User: RecU, the Holliday junction resolvase of Candidatus Hepatoplasma crinochetorum, presents oily side chains mixed with lysines and exposed backbone. How can a minibinder cover such a surface while satisfying its polar groups?

Target: MNKEDIRNIKFELLIERLLKEINKNENGFFIKSPTPIKKVIIKKKEKIVYYQKAFCDFTGIINKKFILLELKDISGNSFELRRLKQHQINQLQKIKKLGGESFILFRIKKEENIIVIVKIFDYLNFIEFNNKKSINIQMIKKIGQKTNLNEFIPSFTQLVN

Starting binder: GLSPPEREILRLIESLKKDLHQLGMDILEALDKMPSEEDARKFYQRAVEKFTKKLEATKKEIRKLEKMIQ

The predicted pose of the binder on its target:
């Protein structure tokens, strides 16, 4: 698959394919969070309704640790901070505080499918002193671990151990 | 094509994966709703052990079923 084709593939699908390799191992399993659906009874009939509260994009377990992954795809030179909602931050923080791990995965499309793995507290510590409403991609690469599709599994596995 | 017995084995494998997926989502939903940090920590520890045991059993059963279809 060439670099142009990779840019056109949805980031969630790429990560899902990579996580299937981890799912083959006995010590790990990842699941893609479903569209938030609630079944309710209206006029004695079951109906499906949607609600906004959703889990992170992927949830998994490795070596008895719950892992949360939130995916953000960056087309330009910066990431607007509002694209990570407070409820997402709360979920990521809660799992990390409980003994799990929580990451934001950025894809920087214009830089050849570079993926940056950022720990939730490294992200929060940086933005605490950031007066801007965005963070540029060069700083994202500085606060996180740069990787790519070919090296994602060993890079990620090293971080979760 | 798969034979009818092989299709049934694949359905069983998918059912096992679905059960494990549902357990994971149930655990996360429960944690999200717990306001007490102490209660959430105790639940988290038990939930991780429960999920890990289910994962190990599920993968073992899937491997047995996969051998049946080669």
């Amino acid at each position: 698959m060439n670099k142009e084709d990779i840019r056109n593939i949805k980031f969630e699908l790429l990560i899902e394919r990579l996580l299937k390799e981890i799912n083959k191992n006995e010590n790990g399993f990842f699941i893609k969070s479903p569209t938030p659906i609630k079944k309710v009874i209206i006029k004695k009939k079951e109906k499906i309704v949607y609600y906004q509260k959703a889990f992170c994009d992927f949830t998994g377990i490795i070596n008895k640790k719950f892992i949360l992954l939130e995916l953000k795809d960056i087309s330009g030179n910066s990431f607007e901070l509002r694209r990570l909602k407070q409820h997402q931050i709360n979920q990521l923080q809660k799992i990390k505080k409980l003994g799990g791990e929580s990451f934001i995965l950025f894809r920087i499309k214009k830089e050849e499918n570079i993926i940056v793995i950022v720990k939730i507290f490294d992200y929060l510590n940086f933005i605490e002193f950031n007066n801007k409403k965005s963070i540029n991609i060069q700083m994202i690469k500085k606060i996180g671990q740069k990787t790519n599709l070919n090296e994602f599994i060993p890079s990620f596995t090293q971080l979760v151990n | 094509g798969l034979s009818p017995p092989e299709r049934e084995i694949l359905r069983l494998i998918e059912s096992l994966k679905k059960d494990l997926h549902q357990l994971g989502m149930d655990i996360l939903e429960a944690l999200d709703k717990m306001p007490s940090e102490e209660d959430a920590r105790k639940f988290y520890q038990r939930a991780v052990e429960k999920f890990t045991k289910k994962l190990e059993a599920t993968k073992k059963e899937i491997r047995k079923l996969e051998k049946m279809i080669q």

Reply: This one lays two helices across the site, combining nonpolar packing with hydrogen bonds and salt bridges. Every structure and effect here is predicted, and none is measured. Replacements go into the template, the best design so far, and residues are the binder's unless I assign them to the target.

User: Should I prioritize L20V/H21E/E29W/Y44S?

Reply: No, predicted binding falls. Y44 lies against target F66, L98 and G99 and hydrogen-bonds to target backbone, while serine hardly reaches. H21E also gives up a backbone bond. Both losses may contribute.

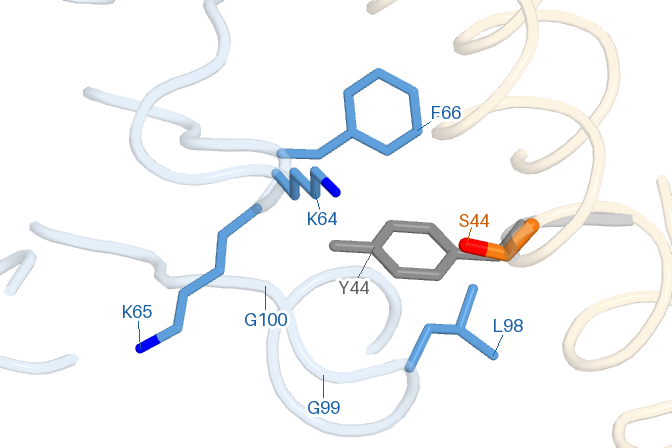
Y44S beside target F66, L98 and G100, with the old side chain gray, the new orange and target residues blue. Each close-up shows one of several predicted models, with close polar atoms joined by dashes; the text goes by what most predictions agree on, which may be fewer bonds.

User: Is I27R/D32L an upgrade or a downgrade?

Reply: A large predicted downgrade, with no reliable bound structure. Arginine puts charge where I27 meets target F66, and leucine cannot keep D32's salt bridge to target K53. Either could be responsible.

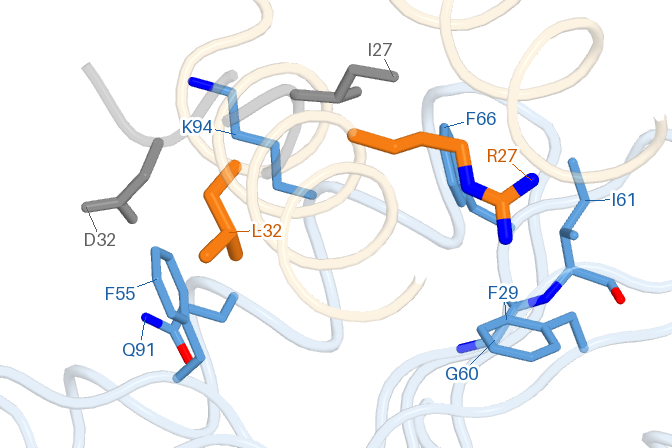
I27R/D32L laid onto the template's pose, near target F55, F66 and K94.

User: L31A/D32Q: keep or toss?

Reply: Toss; modelled binding worsens. A31 and Q32 touch target L98 and K94, but apparently cannot make up for the lost salt bridge and the backbone hydrogen bonds from L31 and M34 to target K94.

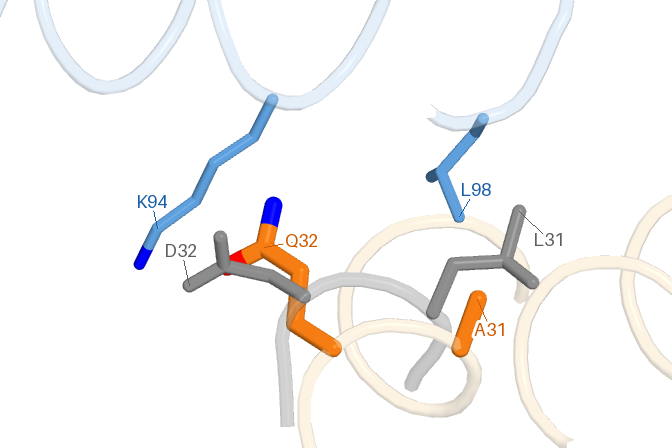
L31A/D32Q by target K94 and L98, with the old binder laid onto the new pose.

User: Does E29Y/D32M/T52V/L55A bind less well than the template?

Reply: No, about as well in the prediction, so the template stays. M32 trades the salt bridge for packing against target F55, Q91, K94 and I95, while A55 nearly loses target F29. Gains and losses may cancel.

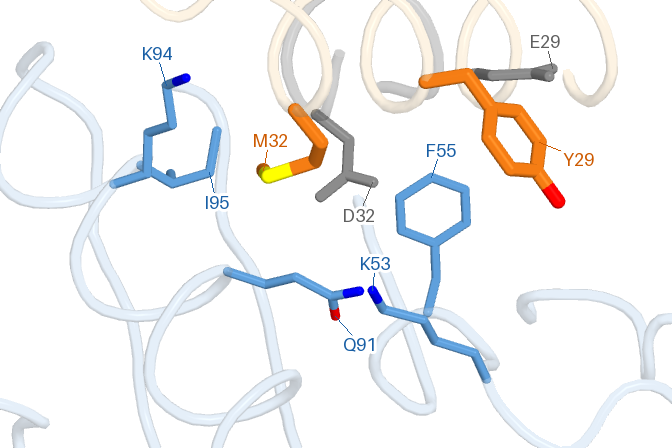
D32M and E29Y near target K53, F55 and I95.

User: Does H21F/E29D/L55Y/K59V deserve priority?

Reply: No, binding is expected to fall. Y55 gains a hydrogen bond to the backbone of target G28, but H21's bond to target K32 and K59's to target N23, N25 and G28 disappear, probably a poor exchange.

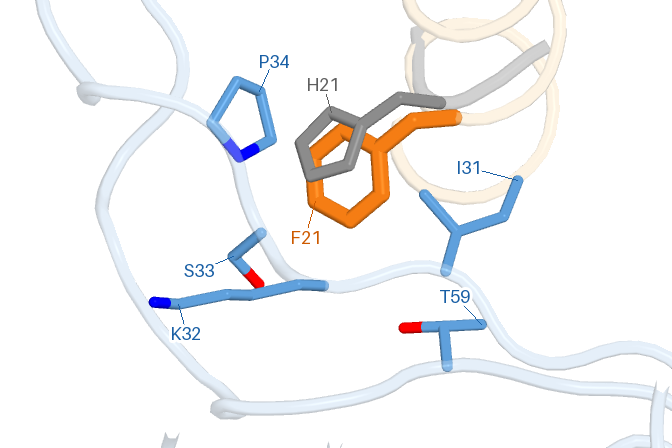
H21F near target I31, K32 and P34, with the old binder laid onto the new pose.

User: Is L20K/G24E a step up or down?

Reply: A long step down in predicted binding, with no dependable pose. L20 rests on target F29, and tiny G24 grazes target I31. Long, charged side chains probably fit this oily patch poorly.

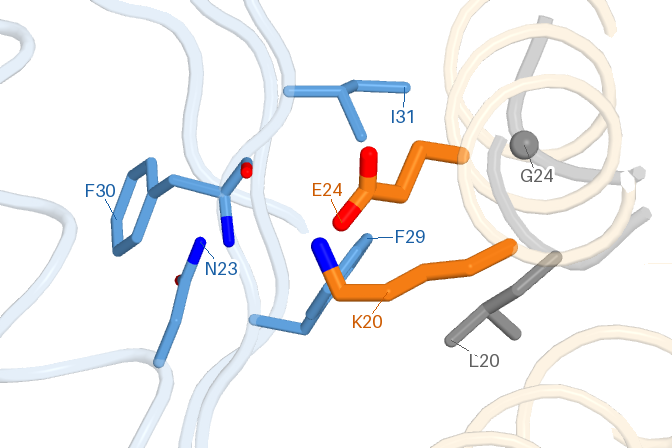
L20K/G24E laid onto the template's pose, by target F29 and I31.

User: Keep or toss Y44G/F51M?

Reply: Toss; computed binding worsens sharply and the binder shifts. Glycine removes Y44's backbone bonds and nearly all its packing, while M51 keeps target F66 but loses target I61.

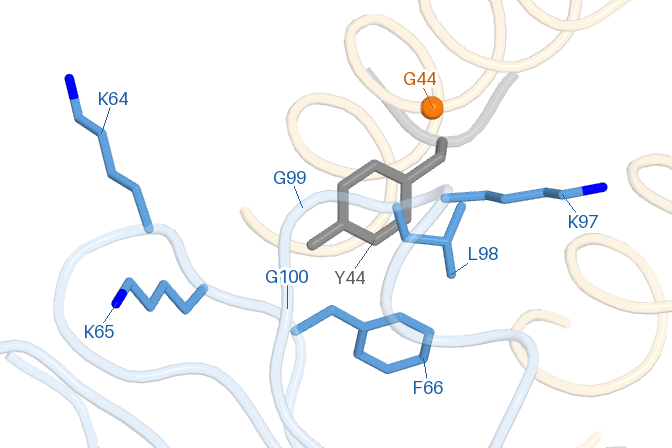
Y44G beside target F66, L98 and G100.

User: Does E29D/L55A weaken binding?

Reply: No, predicted binding is about level, and the template stands. D29 only brushes target F55, while A55 still contacts target F29. Neither original side chain seems essential.

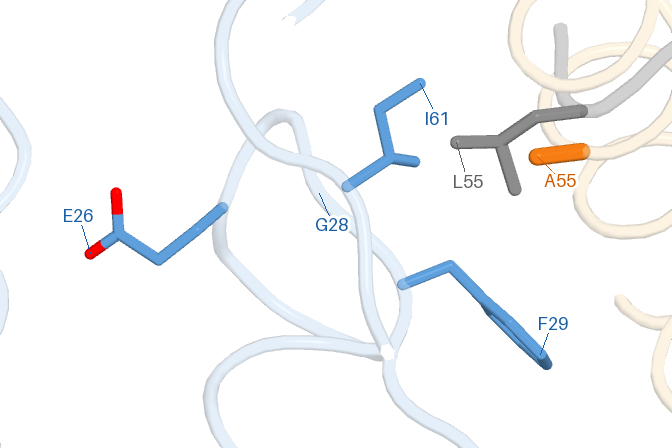
L55A near target G28, F29 and I61.

User: Should I put L20Y/D32E/A40Y/V48T high on my list?

Reply: No, modelled binding drops steeply. Y20 reaches beyond target F29 to hydrogen-bond with target T59 and G60, but the binder moves, losing D32's salt bridge and H21's backbone bond. Richer contacts at one position need not improve the whole interface.

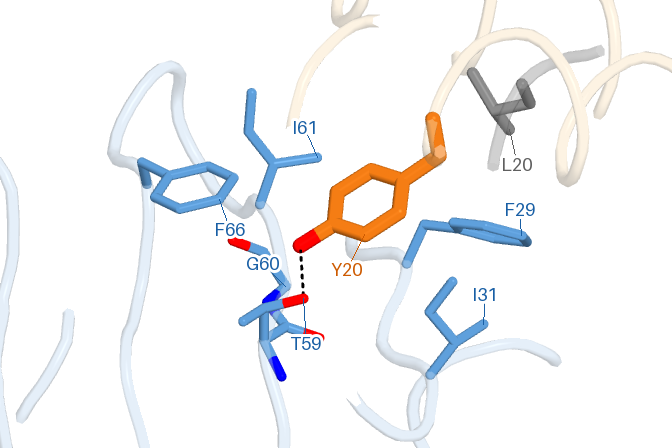
L20Y among target F29, T59, G60 and F66.

User: Upgrade or downgrade for L28D/A40I/Y44R/L55K?

Reply: A severe predicted downgrade, leaving the pose uncertain. Charges replace side chains that cover target F55, F66 and F29, and burying them would probably cost too much lost hydration.

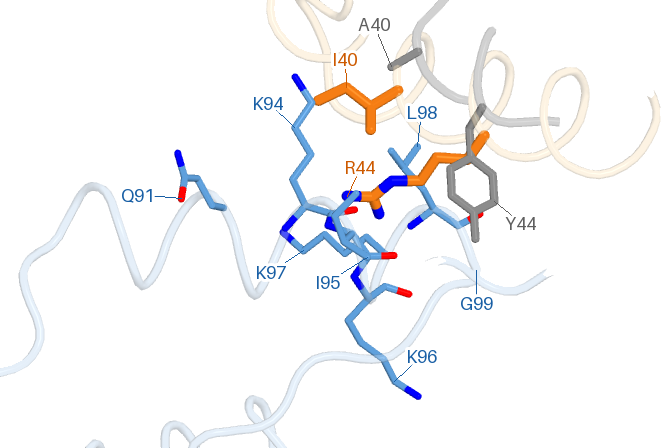
Y44R and A40I laid onto the template's pose, near target K94, K97 and L98.

User: Is L20S/L31I/R41I/Y44D one to keep?

Reply: Toss it; expected binding is far worse, and no trustworthy pose emerges. Small polar residues plausibly cannot cover target F29 and F66 as L20 and Y44 do.

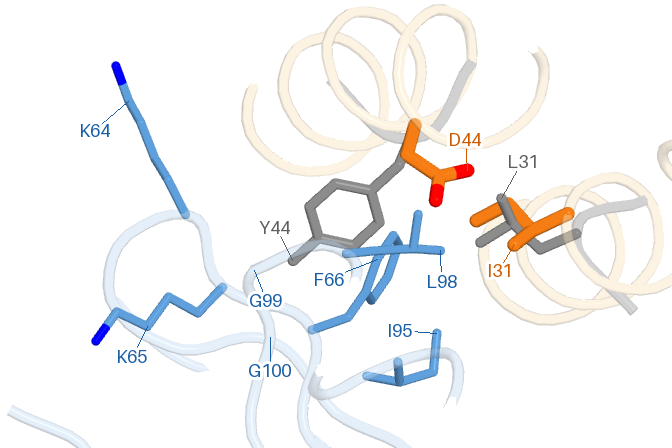
Y44D and L31I laid onto the template's pose, near target F66, I95 and L98.

User: Does Y44E/F51L/L55F/K59M bind less well?

Reply: Yes, far less well by prediction. In a shifted pose, F55 spreads from target F29 across the neighbouring strands, but the backbone bonds made by Y44 and K59 vanish. Extra packing apparently fails to compensate.

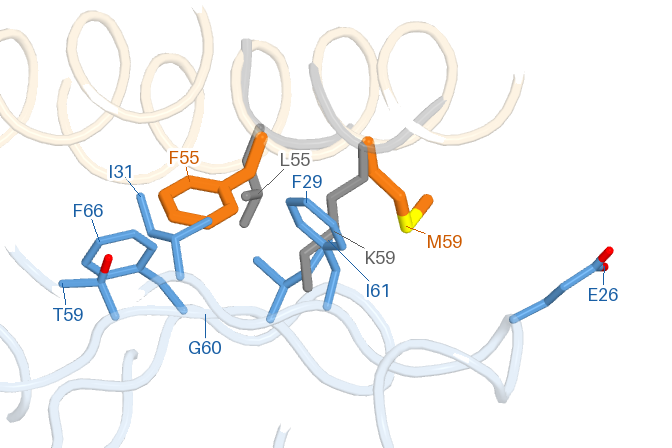
L55F and K59M near target F29, I61 and F66, with the old binder laid onto the new pose.

User: Should I prioritize making Y44E/L55N?

Reply: No, predicted binding falls greatly, without a credible pose. Since position 55 tolerates alanine, suspicion rests on losing Y44's ring and hydroxyl, though asparagine beside target F29 could also hurt.

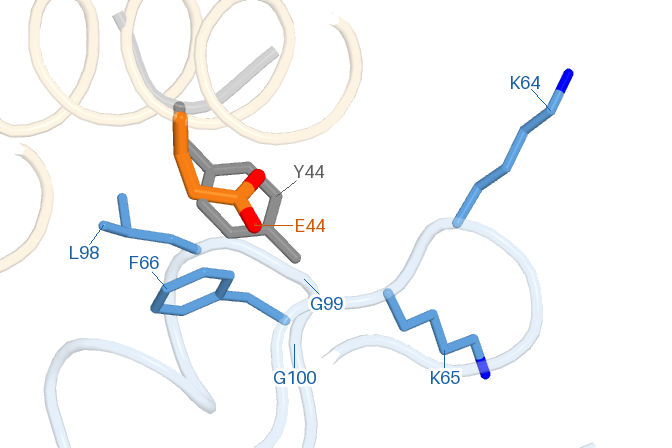
Y44E beside target F66, L98 and G100.

User: Is E29D/R63V an upgrade or a downgrade?

Reply: Neither; it is a predicted sideways move, and the template stays. D29 still meets target F55, and R63's lost salt bridge to target E26 appears dispensable.

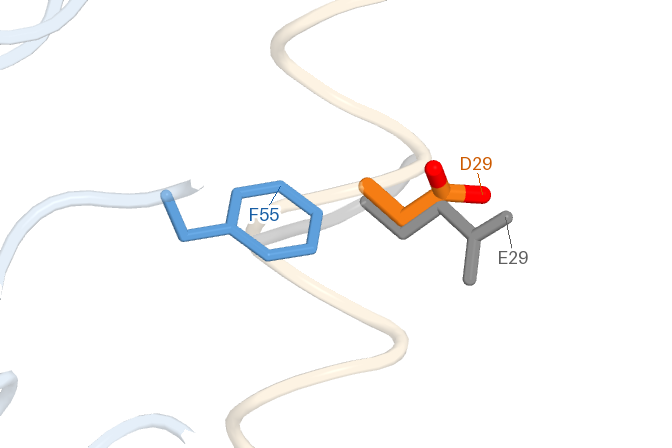
E29D beside target F55.

User: L31V/D32E/Y44H/F51Y: keep or toss?

Reply: Toss; computed binding is much worse, and placement is unreliable. Histidine may not span Y44's distance to the target backbone, and Y51 adds a hydroxyl where F51 meets oily target I61 and F66.

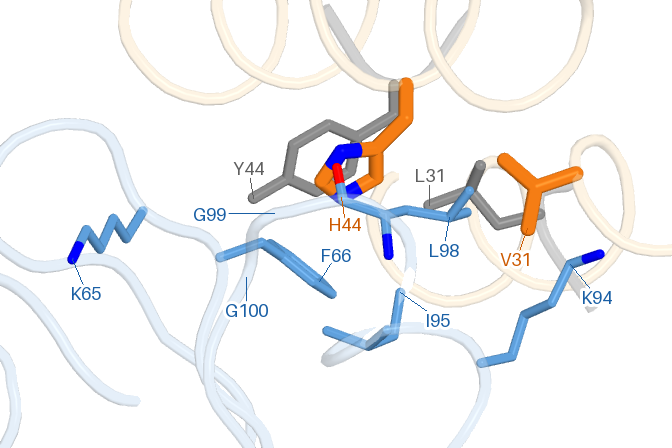
Y44H and L31V near target F66, K94 and L98.

User: Does M25Y/L28N bind less well than the template?

Reply: No, it is predicted to bind far better and becomes the template. Local contacts do not explain this: Y25 loses target P34 and only grazes target F55, while N28 loses target T59 and L68. The binder shifts, however, bringing L16 and K17 onto target F29 and L20 onto target I31. That reseating may be the benefit, though neither replacement can take sole credit.

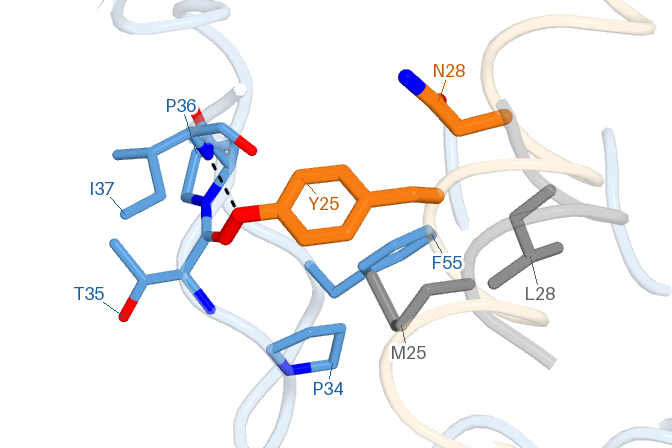
M25Y/L28N near target P34 and F55, with the old binder laid onto the new pose.

User: On that template, should I prioritize L16F/L23K/Y25F/I27V?

Reply: No, modelled binding plunges and the pose changes again. F16 loses target F29, and K23 abandons L23's packing against target I61 and F66. Charge probably suits that patch badly, although its effect is not isolated.

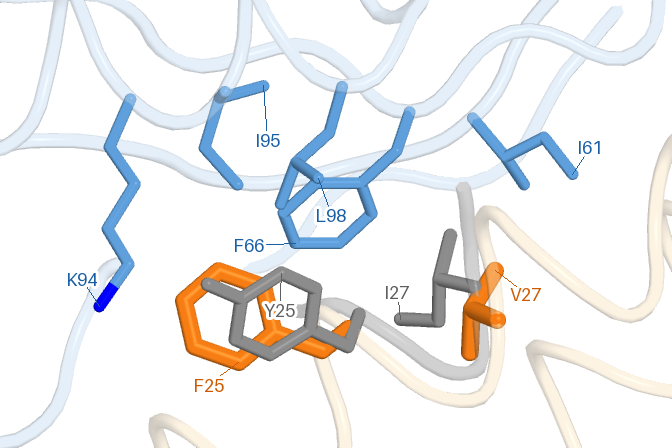
Y25F and I27V with target I61, F66 and L98, the old binder laid onto the new pose.

User: Is I27L/N28L/T52D/E56K an upgrade or a downgrade?

Reply: A predicted upgrade, and it is carried forward. L27 extends from target F66 to target I95 and L98, and L28 adds target Q91 and I95. D52 settles against target K64, which gains a salt bridge from E49, while K56 remains marginal. Fuller nonpolar coverage and complementary charge may both help.

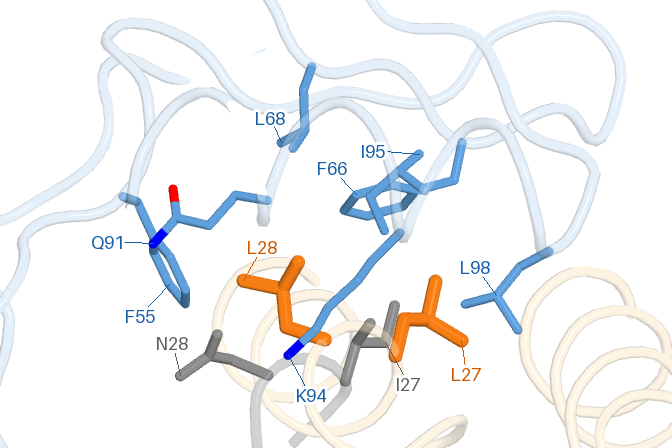
N28L and I27L among target F55, F66, I95 and L98.

User: Which design is best overall, and what does this target want?

Reply: The best carries M25Y/I27L/T52D/E56K, with position 28 back to leucine. Its predicted binding far exceeds the starting design's, and its interface is confidently modelled.

Final binder: GLSPPEREILRLIESLKKDLHQLGYDLLEALDKMPSEEDARKFYQRAVEKFDKKLKATKKEIRKLEKMIQ

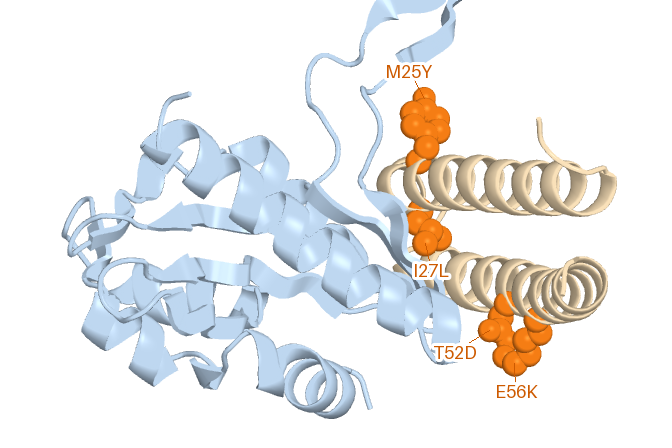
The final complex, with the target pale blue, the binder pale orange and side chains that differ from the start as orange spheres.

The predictions favor a leucine-rich face on the first helix: L16, L20 and L23 over target F29, I31 and F66, and L27, L28 and L31 over target F55, I95 and L98. Y25 also lies against target F55. Since L28 returns, asparagine there seems unnecessary.

On the second helix, they favor tyrosine at 44, which both packs and hydrogen-bonds to target backbone. Every design replacing it fares worse, though always alongside other replacements. The same holds for F51, against target I61, and K59, which bonds to target backbone. Acidic D32, E49 and D52 complement target K94 and K64, while positions 29, 55 and 63 tolerate some smaller side chains.

The predictions disfavor designs that put charge on the oily face or give up several backbone hydrogen bonds, unless the binder reseats with better coverage. One bulky residue gaining contacts is not enough.